# Side-chain replacements in a minibinder against a bacterial DUF1844 protein

The binder covers a largely nonpolar surface on two helices of a bacterial DUF1844 domain-containing protein, along with an adjoining loop rich in valine, aspartate and serine. It has 93 residues and makes most of its contacts through its third helix.

Target: MLASAEEVGVSARPEISFNALVVSLATSAAVHLGDVVDSSSGKRQSPNIEAAGHMLDLLVVLADKTKGNLTPGEEVFLTRVLKELRMRYAEACNSGGSATP

Starting binder: SSEERRRALRELRREVEREGERLMALISRAIAEGERALAEELLRRARRYAEGVERIVEEAEEEAEEEEAKEVHKLRQALQFYQIHIRIYSLGV

Modelled complex:
Amino acid sequence: MLASAEEVGVSARPEISFNALVVSLATSAAVHLGDVVDSSSGKRQSPNIEAAGHMLDLLVVLADKTKGNLTPGEEVFLTRVLKELRMRYAEACNSGGSATP
Amino acid sequence: SSEERRRALRELRREVEREGERLMALISRAIAEGERALAEELLRRARRYAEGVERIVEEAEEEAEEEEAKEVHKLRQALQFYQIHIRIYSLGV
């Protein structure tokens, strides 16, 4: 379907896969951790650790509720995403707490 | 003209967004189906595309006038989302 006439402006919405759901939540976490500059100001926002943690909690709930019901590829992907985001979250918490006196 | 440059920047931003939707859907499916070689090839393609857009964005940021600044920023943001998707999906290979 890559060559369909729907690719411009009024494209059919992309098929929502499980991995796309995972990426959506992970992207929200990354934004809260400061990976994207806010479009309105052009300046990097301070990390929102609480919101990033909330996104991680949502991913954990998702992992729990889907246990035993994922393909091997989906399970590996979700596991790796969670591991990476937890690491990034911990780094953000430490950077915030380690500001030079 | 400034108007022509703003239009070109908007068109590139929309292209980045469309390319992102199409390619990430293919990558997502390849990962879910365990097709590692395909996912890796698609990710290599995505990274190469992002590198090309990055150069264009950097040049635009250096040359932008006030009238273009918002559109350059929107393009930078679209590229950043594309790059985040690449990084996250790379965990699946």
């Amino acid at each position: 379907m890559l060559a369909s006439a729907e690719e411009v402006g009024v494209s059919a919405r992309p098929e929502i896969s499980f991995n796309a759901l995972v990426v959506s939540l992970a992207t929200s976490a990354a934004v809260h951790l400061g990976d994207v500059v806010d479009s309105s100001s052009g300046k990097r926002q301070s990390p929102n650790i609480e919101a990033a943690g909330h996104m991680l909690d949502l991913l954990v709930v998702l992992a729990d509720k889907t246990k035993g019901n994922l393909t091997p590829g989906e399970e590996v992907f979700l596991t790796r995403v969670l591991k990476e985001l937890r690491m990034r979250y911990a780094e953000a918490c430490n950077s915030g707490g380690s500001a030079t006196p | 003209s400034s108007e022509e440059r703003r239009r070109a920047l908007r068109e590139l931003r929309r292209e980045v967004e469309r390319e992102g939707e199409r390619l990430m859907a293919l990558i997502s499916r390849a990962i879910a189906e365990g097709e590692r070689a395909l996912a890796e090839e698609l990710l290599r393609r995505a990274r190469r595309y992002a590198e090309g857009v990055e150069r264009i964005v950097e040049e635009a940021e250096e040359e932008a006038e006030e009238e273009e600044a918002k559109e350059v920023h929107k393009l930078r943001q679209a590229l950043q989302f594309y790059q985040i998707h690449i990084r996250i999906y790379s965990l699946g290979v």

All structures and effects are computed, and none is measured experimentally. Each mutant is built on and compared with the template, the best design up to that point. Replacements always refer to the binder.

## I84→F, Y89→F and L91→D

I84 rests on target T27, A30 and D35, Y89 on V23, and L91 on R80, V81 and E84. The mutant falls far behind in the prediction. The pose shifts, carrying F84 to target E84 and L85, and F89 to F77 and R80. D91 gives up leucine's packing and lies near target E84, where charge repulsion may contribute.

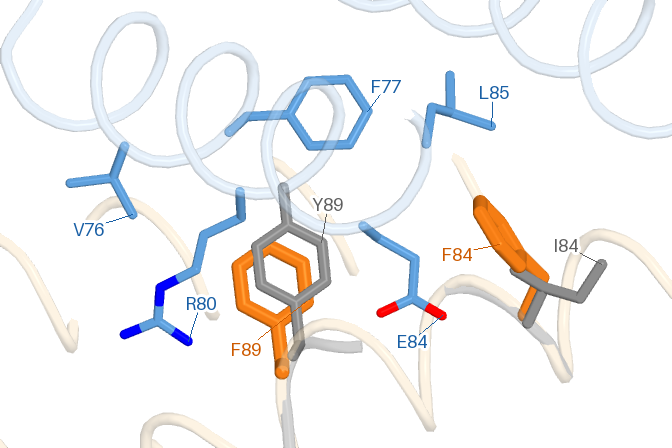
I84→F and Y89→F near target F77, R80, E84 and L85, with old side chains gray, new ones orange and target residues blue. Only one of the repeated predictions is pictured each time, with dashes for its possible hydrogen bonds; the description keeps to bonds found in a majority of the models.

## H73→N, Q80→M and R87→I

H73 and Q80 hydrogen-bond to the target loop's backbone, while R87 forms a salt bridge with target D35. Predicted binding is greatly reduced, and no reliable pose emerges. Methionine cannot reproduce the amide's hydrogen bond, nor isoleucine the salt bridge, so lost polar anchoring is plausible.

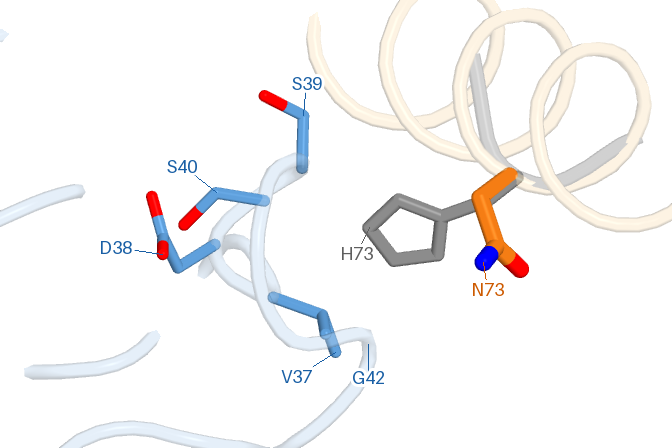
H73→N, overlaid on the template's pose, beside target V37, D38, S39 and G42.

## Q77→T and G92→D

Q77 contacts target V36 and S39 and hydrogen-bonds to the V37 backbone; G92 grazes target F77. The pair is expected to reduce affinity sharply. The model cannot place this mutant with confidence. Threonine may be too short to reach the loop, or aspartate unwelcome beside an aromatic ring.

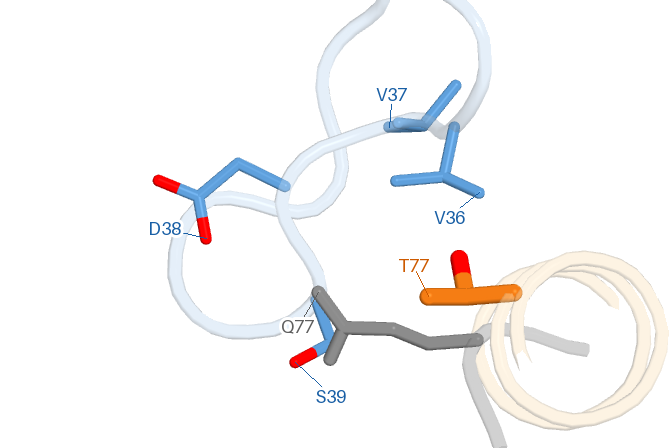
Q77→T beside target V36, V37, D38 and S39.

## R22→Y and A32→E

R22 lies against target L2, and A32 brushes N19. Predicted binding is essentially unchanged. Y22 finds no lasting partner, whereas E32 hydrogen-bonds to target S17 and packs against N19. These peripheral changes may cancel or simply matter little, and neither is kept.

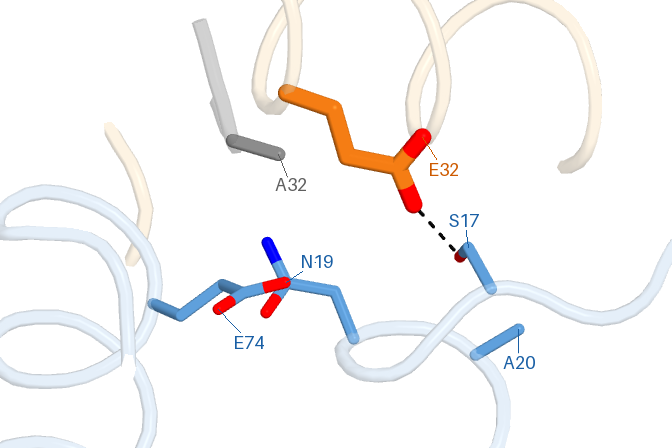
A32→E beside target S17, N19 and A20.

## E19→D, H85→K and I88→L

Binder E19 has no steady contact, H85 skims target V23 and T27, and I88 sits on V23 and A26. This mutant comes out ahead in the prediction and becomes the template.

D19 stays clear of the target, K85 packs against V23, and L88 retains isoleucine's partners. Lysine's aliphatic stem and leucine's different branching may fit this nonpolar patch better, though their contributions are not separated. The gain comes despite some lost contacts, including the hydrogen bond from binder Q77.

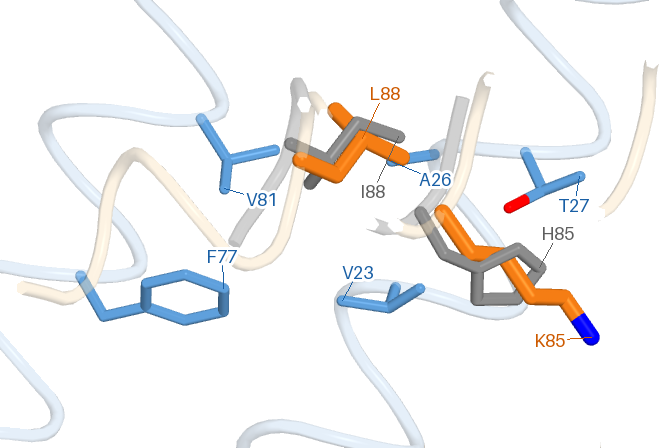
I88→L and H85→K near target V23, A26 and T27.

## H73→T, Q77→L and L88→M

In the new template, H73 touches target S39, Q77 grazes V36, and L88 covers V23 and A26. The mutant is inferior by the score. L77 packs on target V36 and M88 keeps leucine's partners, but T73 only brushes S40. A looser hold on the loop may outweigh the added nonpolar contact.

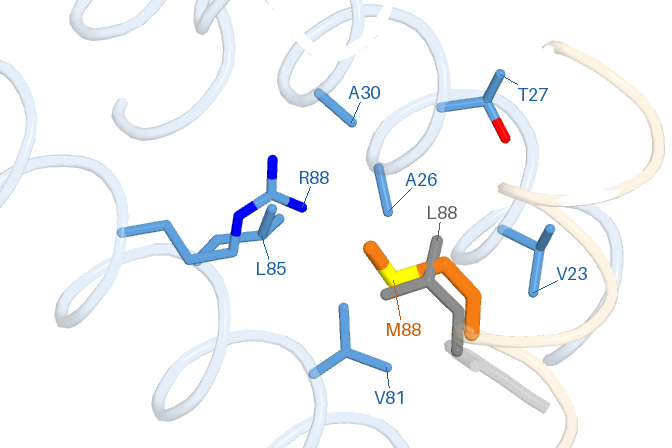
L88→M near target V23, A26, T27 and V81.

## Q77→K, I84→M and L91→M

Q77 lightly contacts target V36, I84 packs on T27, A30 and D35, and L91 on R80, V81 and E84. Together the replacements are expected to reduce affinity greatly. K77 remains marginal, M91 adds target F77, and M84 loses T27. Flexible methionine may fit less snugly than isoleucine, although such modest contact changes hardly explain so large a drop.

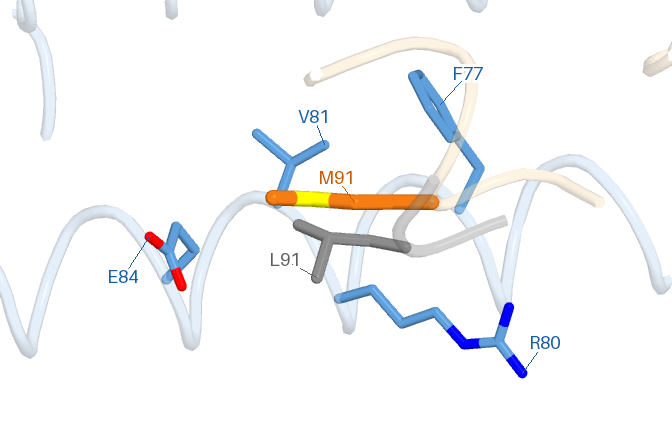
L91→M against target F77, R80, V81 and E84.

## I31→L, F81→I and Y89→H

I31 is at the edge of target N19, F81 lies on V31 and V36, and Y89 on V23. Predicted binding is reduced. L31 and H89 keep the same partners, while I81 only skims target T27 and V36. The smaller side chains at 81 and 89 may cover less nonpolar surface, but neither is tested alone.

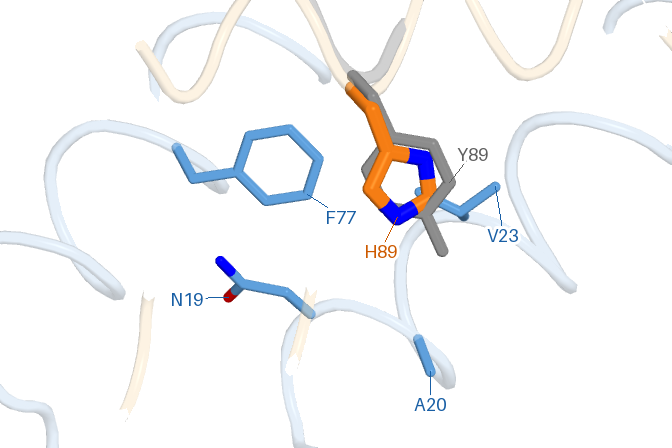
Y89→H near target N19, A20, V23 and F77.

## S28→T, I84→L and Y89→Q

S28 hydrogen-bonds to target S17 and the A20 backbone; I84 meets T27, A30 and D35, and Y89 meets V23. By the score, the mutant is far inferior. T28 trades its hydrogen bonds for packing on target N19 and A20, L84 loses D35, and Q89 scarcely reaches V23 and F77. Binder L88 also leaves target V23, suggesting that this patch is poorly covered.

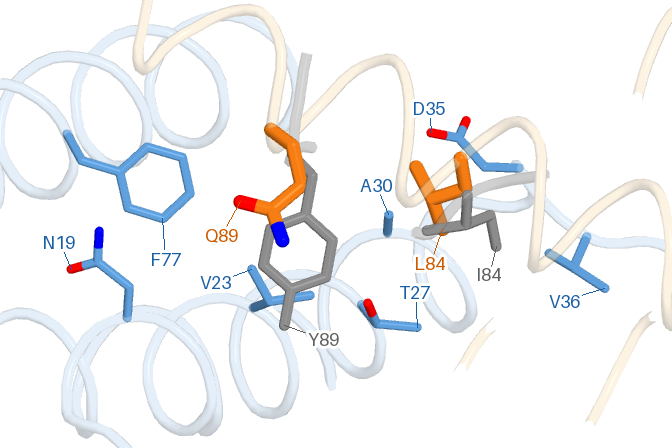
I84→L and Y89→Q near target V23, T27, A30, D35 and F77.

## S28→T and Y89→I

The same hydrogen-bonding serine is replaced, along with the tyrosine on target V23. The mutant comes out behind in the prediction, though less severely. T28 keeps the bond to target S17 but not to A20, and I89 still packs on V23. Binder L88 again loses V23, so threonine's extra methyl or the missing ring may disturb the fit.

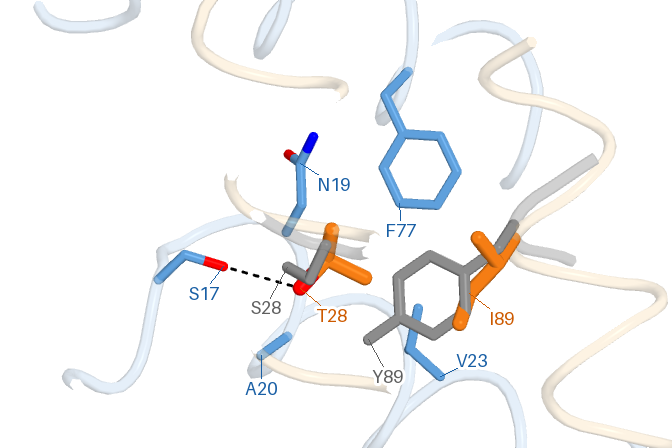
S28→T and Y89→I near target S17, N19, A20 and V23.

## R87→W and Y89→V

In this template R87 pairs with target E84, close to the like-charged R88, and Y89 contacts V23. A large loss of affinity is predicted, with no dependable pose. Tryptophan removes the repulsion but also the salt bridge, and valine offers much less surface than tyrosine; either loss could be responsible.

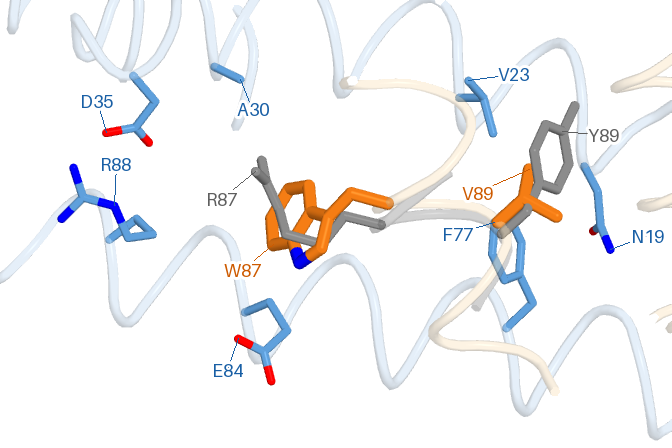
R87→W and Y89→V near target V23, D35, E84 and R88.

## Q80→F and Y89→L

Q80 packs on target V36 and V37 and hydrogen-bonds to the V37 backbone, while Y89 rests on V23. Predicted binding drops steeply, and the pose is uncertain. As with methionine earlier, a nonpolar side chain at binder position 80 cannot satisfy the loop backbone, though the loss of tyrosine may also count.

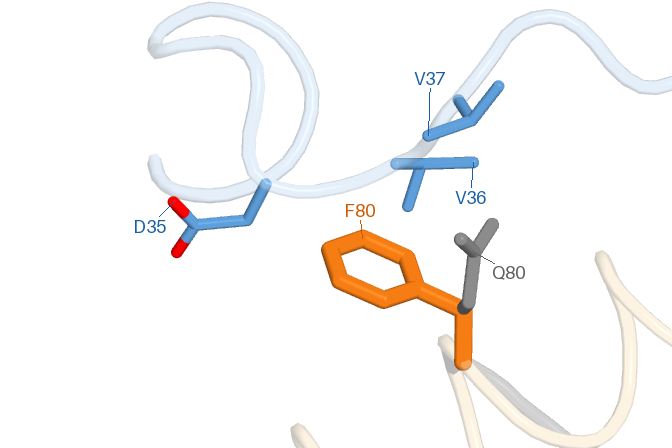
Q80→F, overlaid on the template's pose, beside target D35, V36 and V37.

## K74→R and L91→E

K74 has no stable partner; L91 packs on target R80, V81 and E84, and its backbone hydrogen-bonds to R80. The replacements are expected to reduce affinity. R74 likewise makes no steady contact. E91 preserves the backbone bond and packs on target F77, R80 and V81, but places a negative charge near E84, the likely cost.

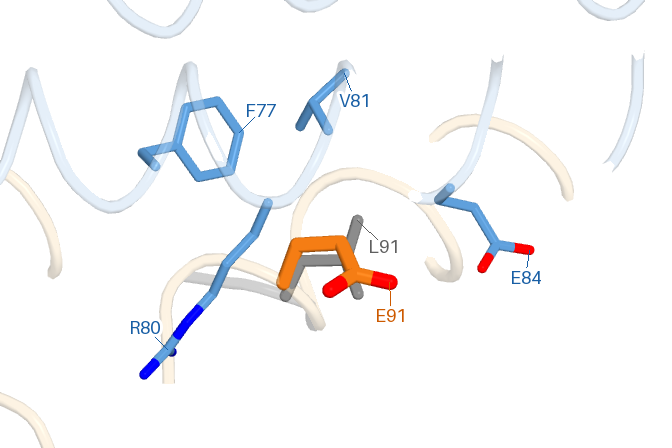
L91→E against target F77, R80, V81 and E84.

## A32→G and R36→Y

A32 touches target N19 only lightly, and R36, in the binder's second helix, has no persistent contact. Predicted binding is improved, and this mutant becomes the template.

G32 still grazes target N19, and Y36 just reaches G73. Farther away, binder H73 gains hydrogen bonds to the backbone of target S40 and S41. The replacements may let the binder settle more closely against the loop, since their own contacts explain little.

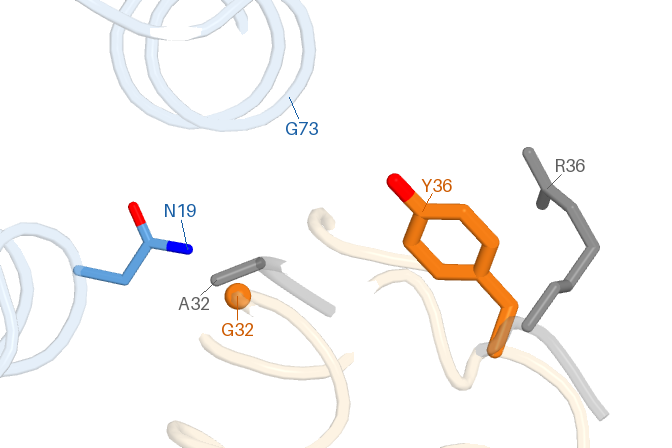
A32→G and R36→Y near target N19 and G73.

## E59→R, K70→V and F81→I

E59 makes no regular contact, K70 brushes target S39, and F81 packs on T27, V31 and V36. The mutant is about level by the score, so the template stays. R59 and V70 add no contacts, and I81 only skims target T27 and V36. The ring at 81 thus appears dispensable here, which suggests that the earlier loss with F81→I owes more to its accompanying replacements.

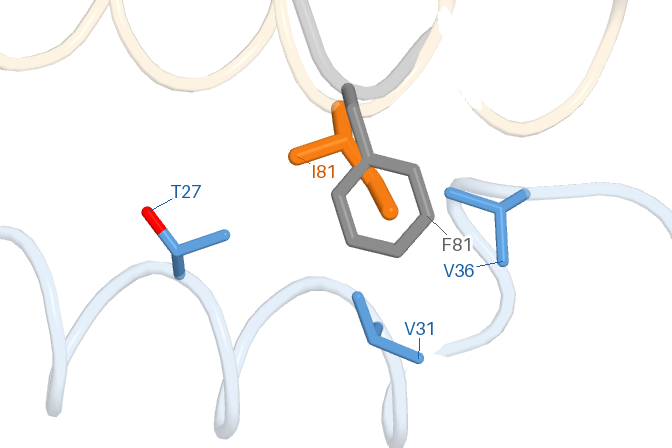
F81→I near target T27, V31 and V36.

## R76→E, I84→N and K85→T

R76 packs on target V37, I84 on T27, A30 and D35, and K85 now only grazes V23 and T27. The prediction puts this mutant far behind. The pose shifts, E76 loses contact, and T85 barely reaches target V23. N84 hydrogen-bonds to target T27 and touches V36, but binder H73 loses its bonds to the loop. The new polar contact probably cannot make up for the lost nonpolar packing.

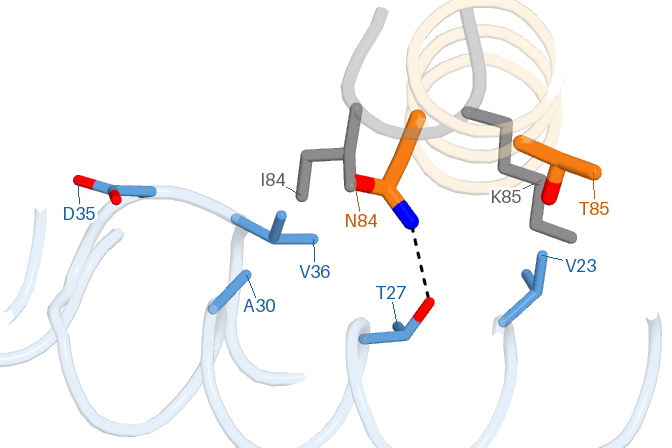
I84→N and K85→T near target V23, T27, A30, D35 and V36.

## Final design

The best design carries E19→D, A32→G, R36→Y, H85→K and I88→L. It is far superior to the starting binder by the score, and its interface is predicted with confidence.

Final binder: SSEERRRALRELRREVERDGERLMALISRAIGEGEYALAEELLRRARRYAEGVERIVEEAEEEAEEEEAKEVHKLRQALQFYQIKIRLYSLGV

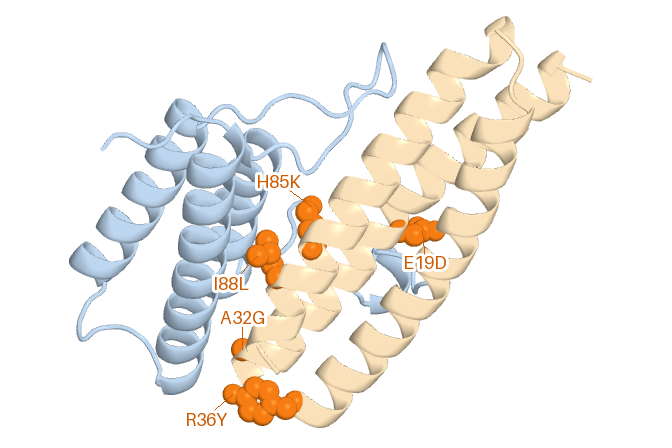
The final complex, with the target pale blue, the binder pale orange and side chains that differ from the start as orange spheres.

## What the predictions favor for this target

On the target's helices, the predictions favor close nonpolar packing: binder I84 on T27 and A30, L88 on V23 and A26, Y89 on V23 and F77, and L91 on R80, V81 and E84. Every mutant that replaces I84, Y89 or L91 falls behind, even with similar side chains, although each also carries other replacements. Binder position 81 appears to accept phenylalanine or isoleucine.

Around this core, the models favor polar side chains. Binder H73, Q77 and Q80 hydrogen-bond to the backbone of the target loop, S28 to target S17 and A20, and R87 pairs with target D35 or E84. The predictions argue against making these anchors nonpolar, shortening those that reach the loop, or placing an acid at binder position 91 beside target E84. Both predicted gains leave these anchors in place and combine changes at the edge of the interface with others, in one case including a subtle repacking over target V23.